# Side-chain swaps in a minibinder for the chaperone Skp

The target was the periplasmic chaperone Skp from Robiginitomaculaceae, possibly a single domain of it: MFIRTFIRAATGMAVAFAFAGTAFAQSTILVVDTQKVLKDSLVGQHVARQLETIYTSAQSEMKAKATPLQTKGKSLQDQLKSKGSMENVRADAGLTAQLQAFQNDQQKLQVEEYYTTNELKITEQKAISQVSKRVKTIIDQIAQERNADVVLEKSLVIYGGPADVTDVVISRLNSQMTTVPVTRERLPRKG

The starting design was an 87-residue minibinder: EDFPSKSDKFFKSFYGKYFGVPSIYIWLQILFLNGDISEEEFKKLEKYFNENPEEFAKEFREAMEDFPGNSSSRRRFLRVVKKLLKR

Modelled complex:
């Protein structure tokens, strides 16, 4: 009687453990489309508008510097053509000085373009980083709440079901952050 | 990556809009006056330029995109004109 009772209890516990073991085999995977988070969130749209304003202003600044130089270039081209020969150009100290000044001004414009391009790159990187840092915190919180084992970027998913939390991330981001400072980076000029 | 980025295109667009036919003509003259190209090289480039100045300017601007924006403008121009002379 004692041996049969232990065998039935052991059998019941083995079945229960086997059933519990199958429940533990599941992995919880979440998917986030971070590109959609940036495009569809209030703060992402705010950053996009601020960057567009900054880029338009930077283009206007460079155009304002370039236009007088283009006009001067046209005038100098006409003067060079009117001389008829390089010997006549060499003999004109005033024209030769203006050609050198134009070369120097053109070089200054190219240096300014280099700095402007890098300033715009840093501005974009800093703005996106502020948003991405908050998005990462939100994703970490959602993963903990849902006992997720891993969160994948949607671009890495070939096939998947309804584990996408992108709209939840957007909703939380919109409740926490609607704007960030977006200020054009200014690099010191070395000359 | 898919967030609107205009920074990488800003540099290319600037050369296409603001570095035109008069600037290129003046730079050819400066290269010759400084002794960076020979009289024969200058005459060849001037003839090439005068035959179709807008097409020459397009080719020149496309070749300029191969060189870093922080390098000396005279050195970049010289490299480009030497490249065009080999065609």
């Amino acid at each position: 009687m004692f041996i049969r009772t232990f065998i039935r209890a052991a059998t019941g516990m083995a079945v229960a453990f086997a059933f519990a073991g199958t429940a533990f085999a599941q992995s919880t995977i979440l998917v986030v489309d971070t590109q959609k988070v940036l495009k569809d969130s209030l703060v992402g749209q705010h950053v996009a508008r601020q960057l567009e304003t900054i880029y338009t202003s930077a283009q206007s600044e460079m155009k304002a510097k370039a236009t007088p130089l283009q006009t001067k270039g046209k005038s100098l081209q006409d003067q060079l053509k009117s001389k008829g020969s390089m010997e006549n150009v060499r003999a004109d100290a005033g024209l030769t000085a203006q050609l050198q000044a134009f070369q120097n001004d053109q070089q200054k414009l190219q240096v300014e373009e280099y700095y402007t391009t890098n300033e715009l790159k840093i501005t974009e990187q800093k703005a996106i980083s502020q948003v991405s840092k908050r998005v990462k915190t939100i994703i970490d919180q959602i993963a903990q709440e849902r006992n997720a084992d891993v969160v994948l970027e949607k671009s890495l998913v070939i096939y998947g079901g309804p584990a996408d939390v992108t709209d939840v991330v957007i909703s939380r981001l919109n409740s926490q952050m609607t704007t960030v400072p977006v200020t054009r980076e200014r690099l010191p000029r070395k000359g | 990556e898919d967030f609107p980025s205009k920074s990488d295109k800003f540099f290319k667009s600037f050369y296409g809009k603001y570095f035109g036919v008069p600037s290129i003509y003046i730079w050819l003259q400066i290269l010759f006056l400084n002794g960076d190209i020979s009289e024969e090289e200058f005459k060849k480039l001037e003839k090439y330029f005068n035959e179709n100045p807008e097409e020459f300017a397009k080719e020149f601007r496309e070749a300029m995109e191969d060189f870093p924006g922080n390098s000396s403008s005279r050195r970049r121009f010289l490299r480009v004109v030497k490249k065009l002379l080999k065609r």

The site ran along the target's helices, which mixed charged and glutamine side chains with nonpolar patches. The binder faced it mainly with a long N-terminal loop and helix 1. All structures and binding outcomes here came from a predictive model, and none was measured in an assay. Each variant was made from, and compared with, the best design so far, called the baseline.

## The N-terminal loop and adjoining helices

With Y18→N in the binder's loop, predicted binding was unchanged. The tyrosine had rested against the target's K63, A66 and Q70, with a backbone hydrogen bond to Q70. The smaller asparagine gave these up and made a backbone hydrogen bond to the target's Q106, which may have compensated. The starting design remained the baseline.

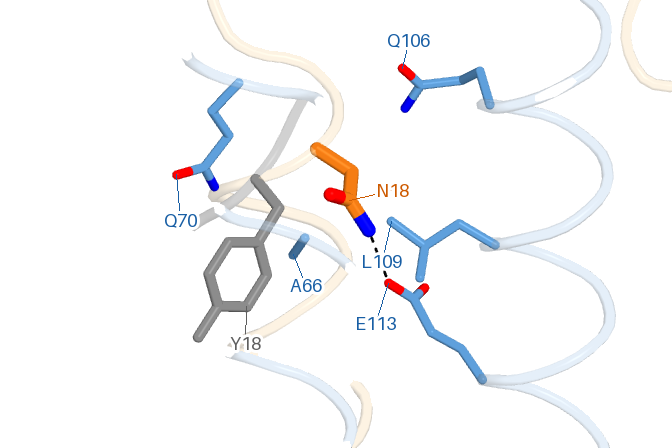
Y18→N near target A66, Q70 and Q106, with the old binder laid onto the new pose; close-ups show old side chains gray, new ones orange and target residues blue. Throughout, dashed lines are the polar contacts of just the one model drawn; only those that persist from model to model count as bonds in the text.

The variant F3→H + F10→A + I26→T was inferior by the score and was dropped. In the loop, F3 had occupied a nonpolar patch including the target's L38, V47 and I128, and F10 had reached its M62 and L120. I26, in helix 1, had met the target's G73, L76 and F102. No reliable pose emerged, but each swap removed hydrophobic character, a plausible shared cause.

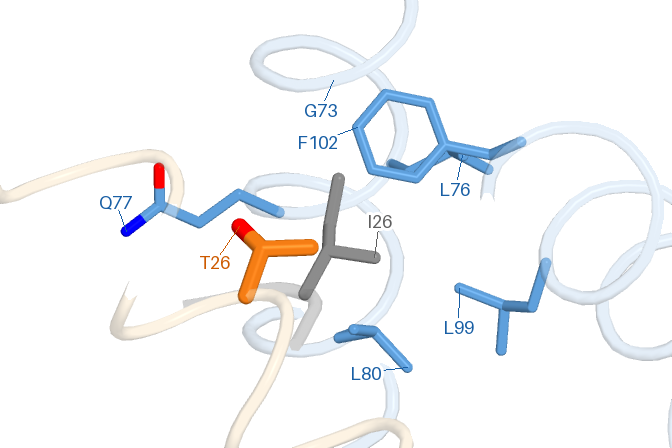
I26→T with target G73, L76, L99 and F102.

The loop swap S5→K was predicted to be tolerated, and the baseline stood. Serine had hydrogen-bonded to the target's E124. Lysine could in principle pair with that carboxylate, but the pose was too uncertain to tell.

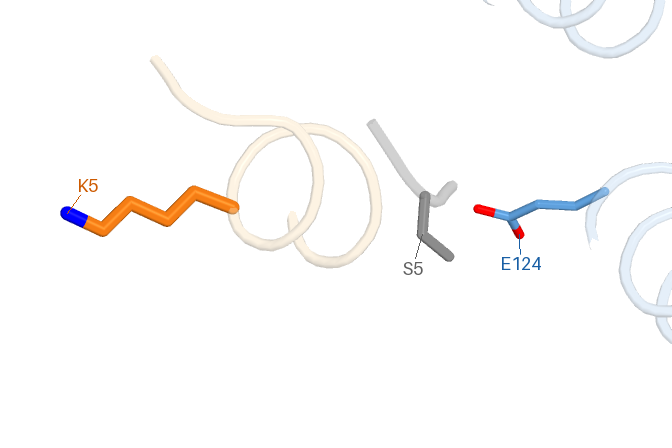
S5→K near target E124, with the variant laid onto the earlier pose.

Predicted binding was weaker for D2→E + L33→V + F42→L, which was set aside. The loop's D2 had hydrogen-bonded to the target's Q35. L33 in helix 1 had covered the target's M86, V89 and R90, and F42 in helix 2 had also touched M86. Smaller side chains may have left that methionine exposed, although the variant could not be placed with confidence.

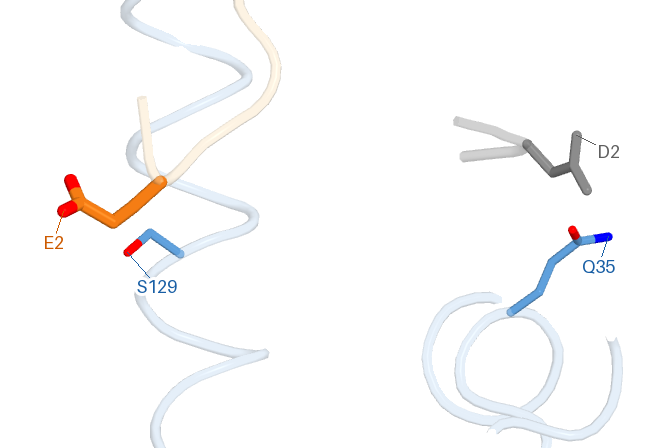
D2→E near target Q35 and S129, with the variant laid onto the earlier pose.

## Aromatic positions in the loop and helix 1

F11→I in the loop left predicted binding unchanged and was not kept. Phenylalanine had leaned on the target's E113, whereas isoleucine met its T117, apparently exchanging one modest contact for another.

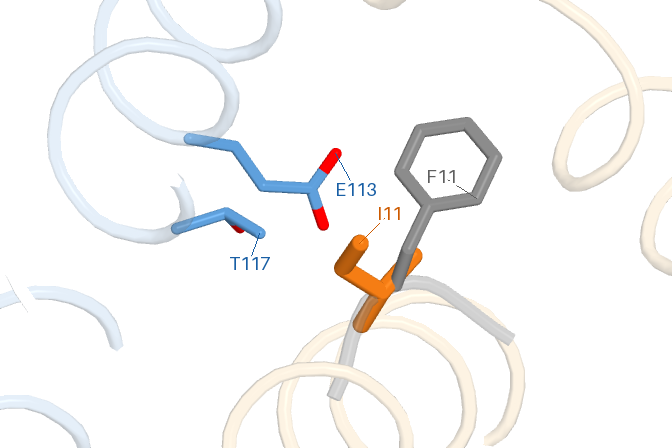
F11→I with target E113 and T117.

F32→Y in helix 1 was likewise predicted to be tolerated, without displacing the baseline. Both rings lay against the target's M86, and the added hydroxyl found no hydrogen-bond partner on the target.

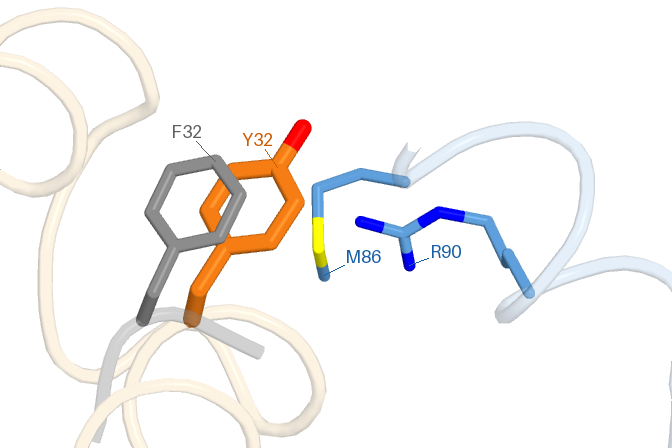
F32→Y with target M86 and R90.

The combination F14→Q + Y25→T + I26→H was expected to reduce affinity and was discarded. The loop's F14 had spanned the target's M62, A66, L109 and E113. In helix 1, Y25 had lain along the target's Q77, L80 and K81, beside the patch held by I26. More polar replacements probably suited these surfaces poorly, but no dependable pose showed which mattered.

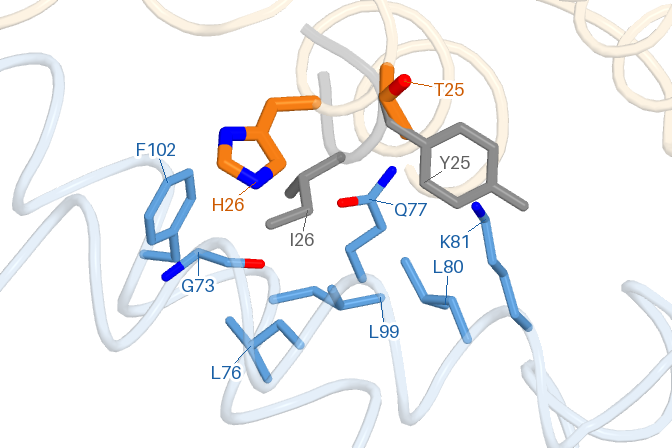
Y25→T + I26→H near target L76, Q77, L80 and F102, with the variant laid onto the earlier pose.

F11→W + I26→V + F32→Y was far superior by the score and became the baseline. Where phenylalanine had touched only the target's E113, tryptophan also reached M62, T116 and T117 and hydrogen-bonded to T117, as its larger ring and indole NH allowed. Valine kept the target contacts of I26 and added Q77, while Y32 stayed on the target's M86. The binder's Y15 also gained a hydrogen bond to the target's E113. Since F32→Y alone had been neutral, the gain probably involved the other swaps, whose shares could not be separated.

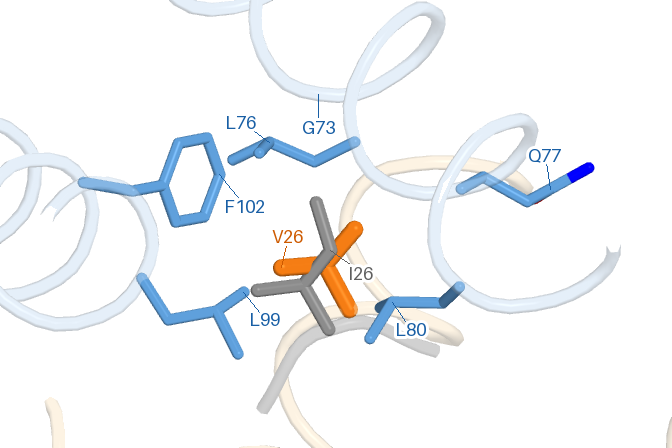
I26→V with target G73, L76, Q77 and F102.

With F14→L + Y18→H + V26→G, predicted binding was sharply reduced, and the variant was rejected. F14 had bridged the target's M62 and L109, Y18 had touched its K63, and V26 had fitted against its G73, L76, Q77 and F102. The new pose was unreliable. Glycine was a reasonable suspect, since it offers no side chain and tends to destabilize helices.

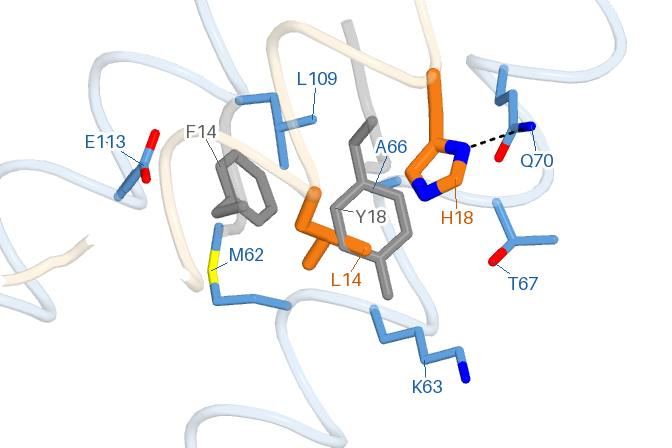
F14→L + Y18→H with target M62, K63, A66 and L109.

The loop variant F3→D + S7→D + K17→D was predicted to be severely damaging and was not carried forward. In this baseline, the original residues had only grazed the target's E124, T117 and Q70, respectively. D3 found no lasting partner, D7 met the target's Y55, and D17 made a backbone hydrogen bond to its Q70. These contacts did not explain so large a loss. Repulsion between the added negative charges and the target's glutamates may have contributed.

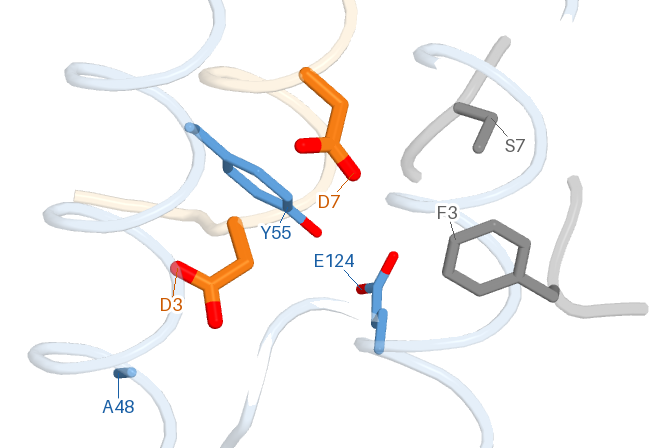
F3→D + S7→D near target A48, Y55 and E124, with the old binder laid onto the new pose.

## Helix 1 and the binder's N-terminus

S23→I, near the start of helix 1, was expected to enhance affinity and entered the baseline. Serine had merely brushed the target's Q70, G73 and F102, whereas isoleucine settled against L69, Q70 and F102. The gain belonged to this single swap, most likely because a larger nonpolar side chain filled space between the target's leucine and phenylalanine.

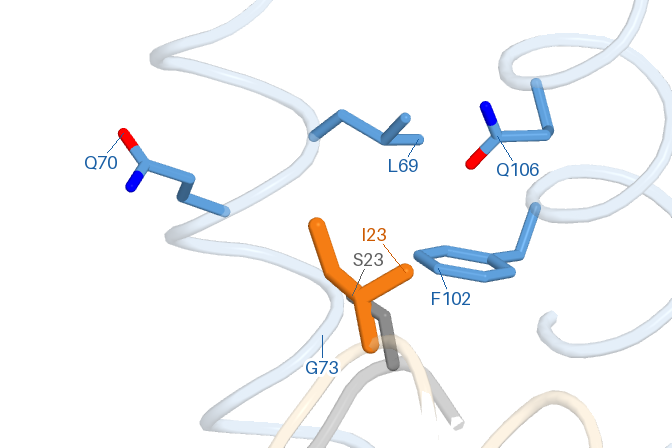
S23→I with target L69, Q70, G73 and F102.

Predicted binding was much weaker for D2→N + F3→Y + I30→A, so the baseline held. D2 had by then no stable partner, and F3 lay against the target's Y55 and E124. I30, in helix 1, had covered the target's L99, F102 and Q103. Alanine may have left a gap there, though no trustworthy pose was available to check.

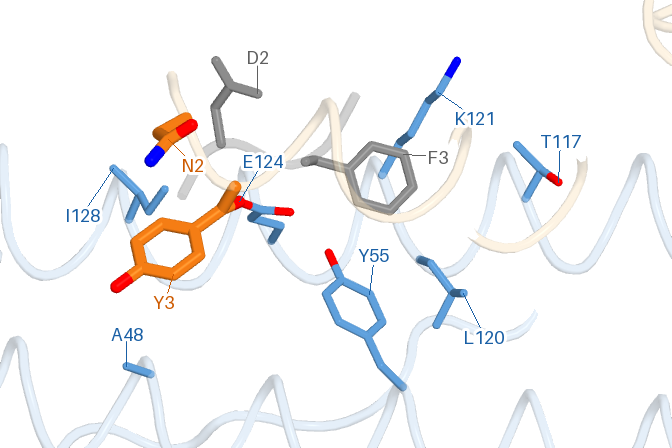
D2→N + F3→Y near target Y55, K121 and E124.

The loop swap K6→Q made no real difference to predicted binding and was not adopted. Glutamine kept the contact with the target's Y55 but lost lysine's salt bridge to its E52, suggesting that this ion pair contributed little.

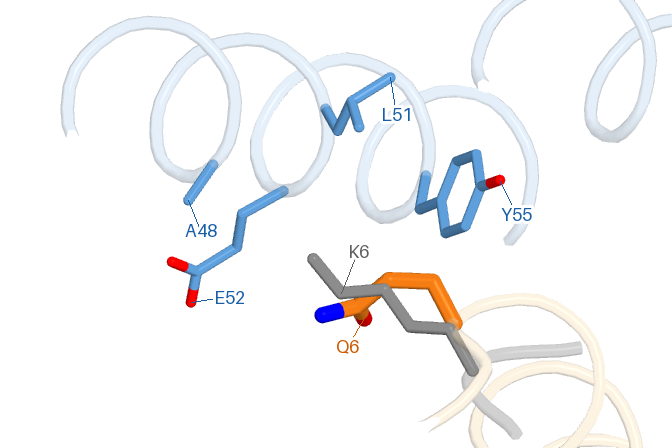
K6→Q with target E52 and Y55.

F3→L + V26→W + S73→A was far inferior by the score and was abandoned. F3 had contacted the target's Y55 and E124, and V26 had sat over its G73. The binder's S73, in helix 4, had hydrogen-bonded to the target's Q106, Q107 and Q110. Tryptophan may have been too bulky for valine's place, and alanine lacked serine's hydroxyl, but the uncertain pose confirmed neither explanation.

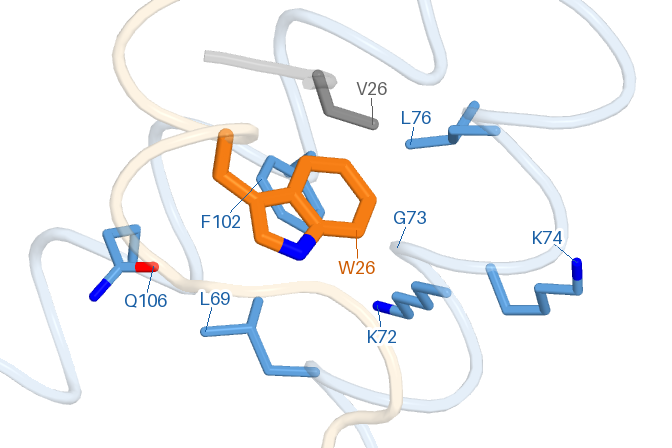
V26→W near target G73, L76 and F102, with the variant laid onto the earlier pose.

## The loop and the patch around the target's M86

S7→P + F14→Q + Q29→V was predicted to be advantageous and became the baseline. The pose shifted, although position 7 stayed peripheral, its faint contact moving from the target's Y55 to E124. Phenylalanine at 14 had rested on the target's M62 and A66; glutamine instead hydrogen-bonded to Q59 and, through the backbone, to E113. In helix 1, V29 kept glutamine's contact with the target's L80 and added M86, a suitably nonpolar pairing. W11 moved off the target's M62 and E113 and gained Y55. No swap could be credited alone, and the earlier loss with F14→Q suggested that its effect depended on context.

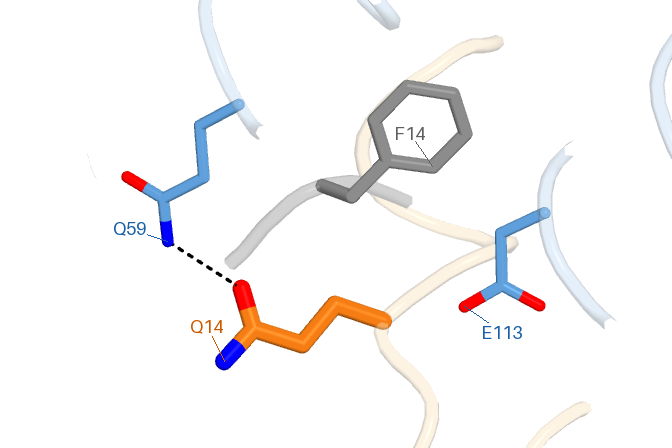
F14→Q with target Q59 and E113, with the old binder laid onto the new pose.

Predicted binding was reduced by F3→E + F42→L + N50→H, and the baseline was retained. F3 had returned to the target's L38, G44, V47, A48 and I128, whereas glutamate made no persistent contact. In helix 2, L42 still touched the target's M86, and neither residue at position 50 engaged the target steadily. Losing the nonpolar contacts of F3 was the likeliest cause, though it was not tested alone.

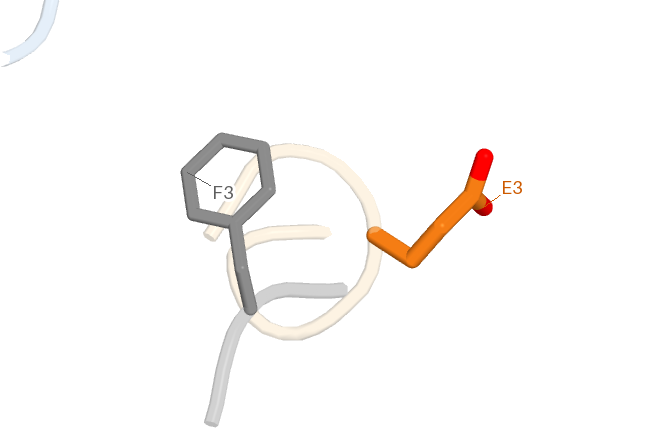
F3→E, with the old binder laid onto the new pose and no target residue close enough to be drawn.

## What the predictions favored

The best design carried S7→P + F11→W + F14→Q + S23→I + I26→V + Q29→V + F32→Y. It was far superior to the start by the score, and its interface was predicted with confidence.

Its sequence was: EDFPSKPDKFWKSQYGKYFGVPIIYVWLVILYLNGDISEEEFKKLEKYFNENPEEFAKEFREAMEDFPGNSSSRRRFLRVVKKLLKR

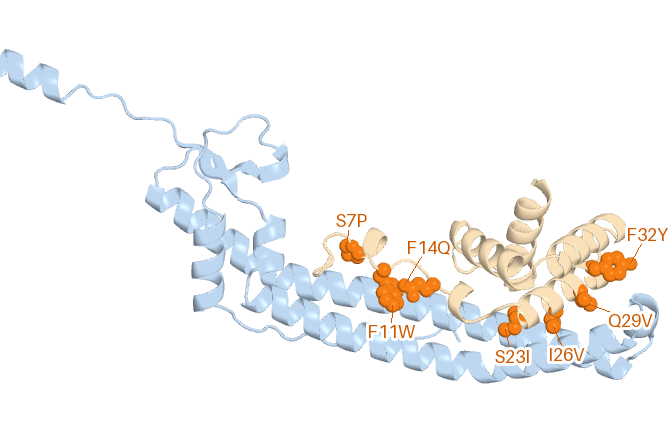
The final complex, with the target pale blue, the binder pale orange and side chains that differ from the start as orange spheres.

The predictions favored a binder whose helix 1 presented medium-sized aliphatic side chains at 23, 26, 29 and 30 to the target's L69, L76, L80, M86, L99 and F102. The evidence was most direct for I23. In the loop, they favored tryptophan at 11, against the target's Y55, T117 and L120, and phenylalanine at 3, although its placement varied. Hydrogen-bonding groups at binder positions 14, 15, 27 and 73 matched the target's Q59, Q106, Q107, Q110 and E113. Positions 5, 6, 18 and 32 tolerated the single swaps tried.

The changes to avoid were inferred from combined swaps and were therefore less certain. They included acidic residues in the loop, especially at 3; glycine, polar or very bulky residues at 26; and smaller side chains at 10, 30, 33 or 73.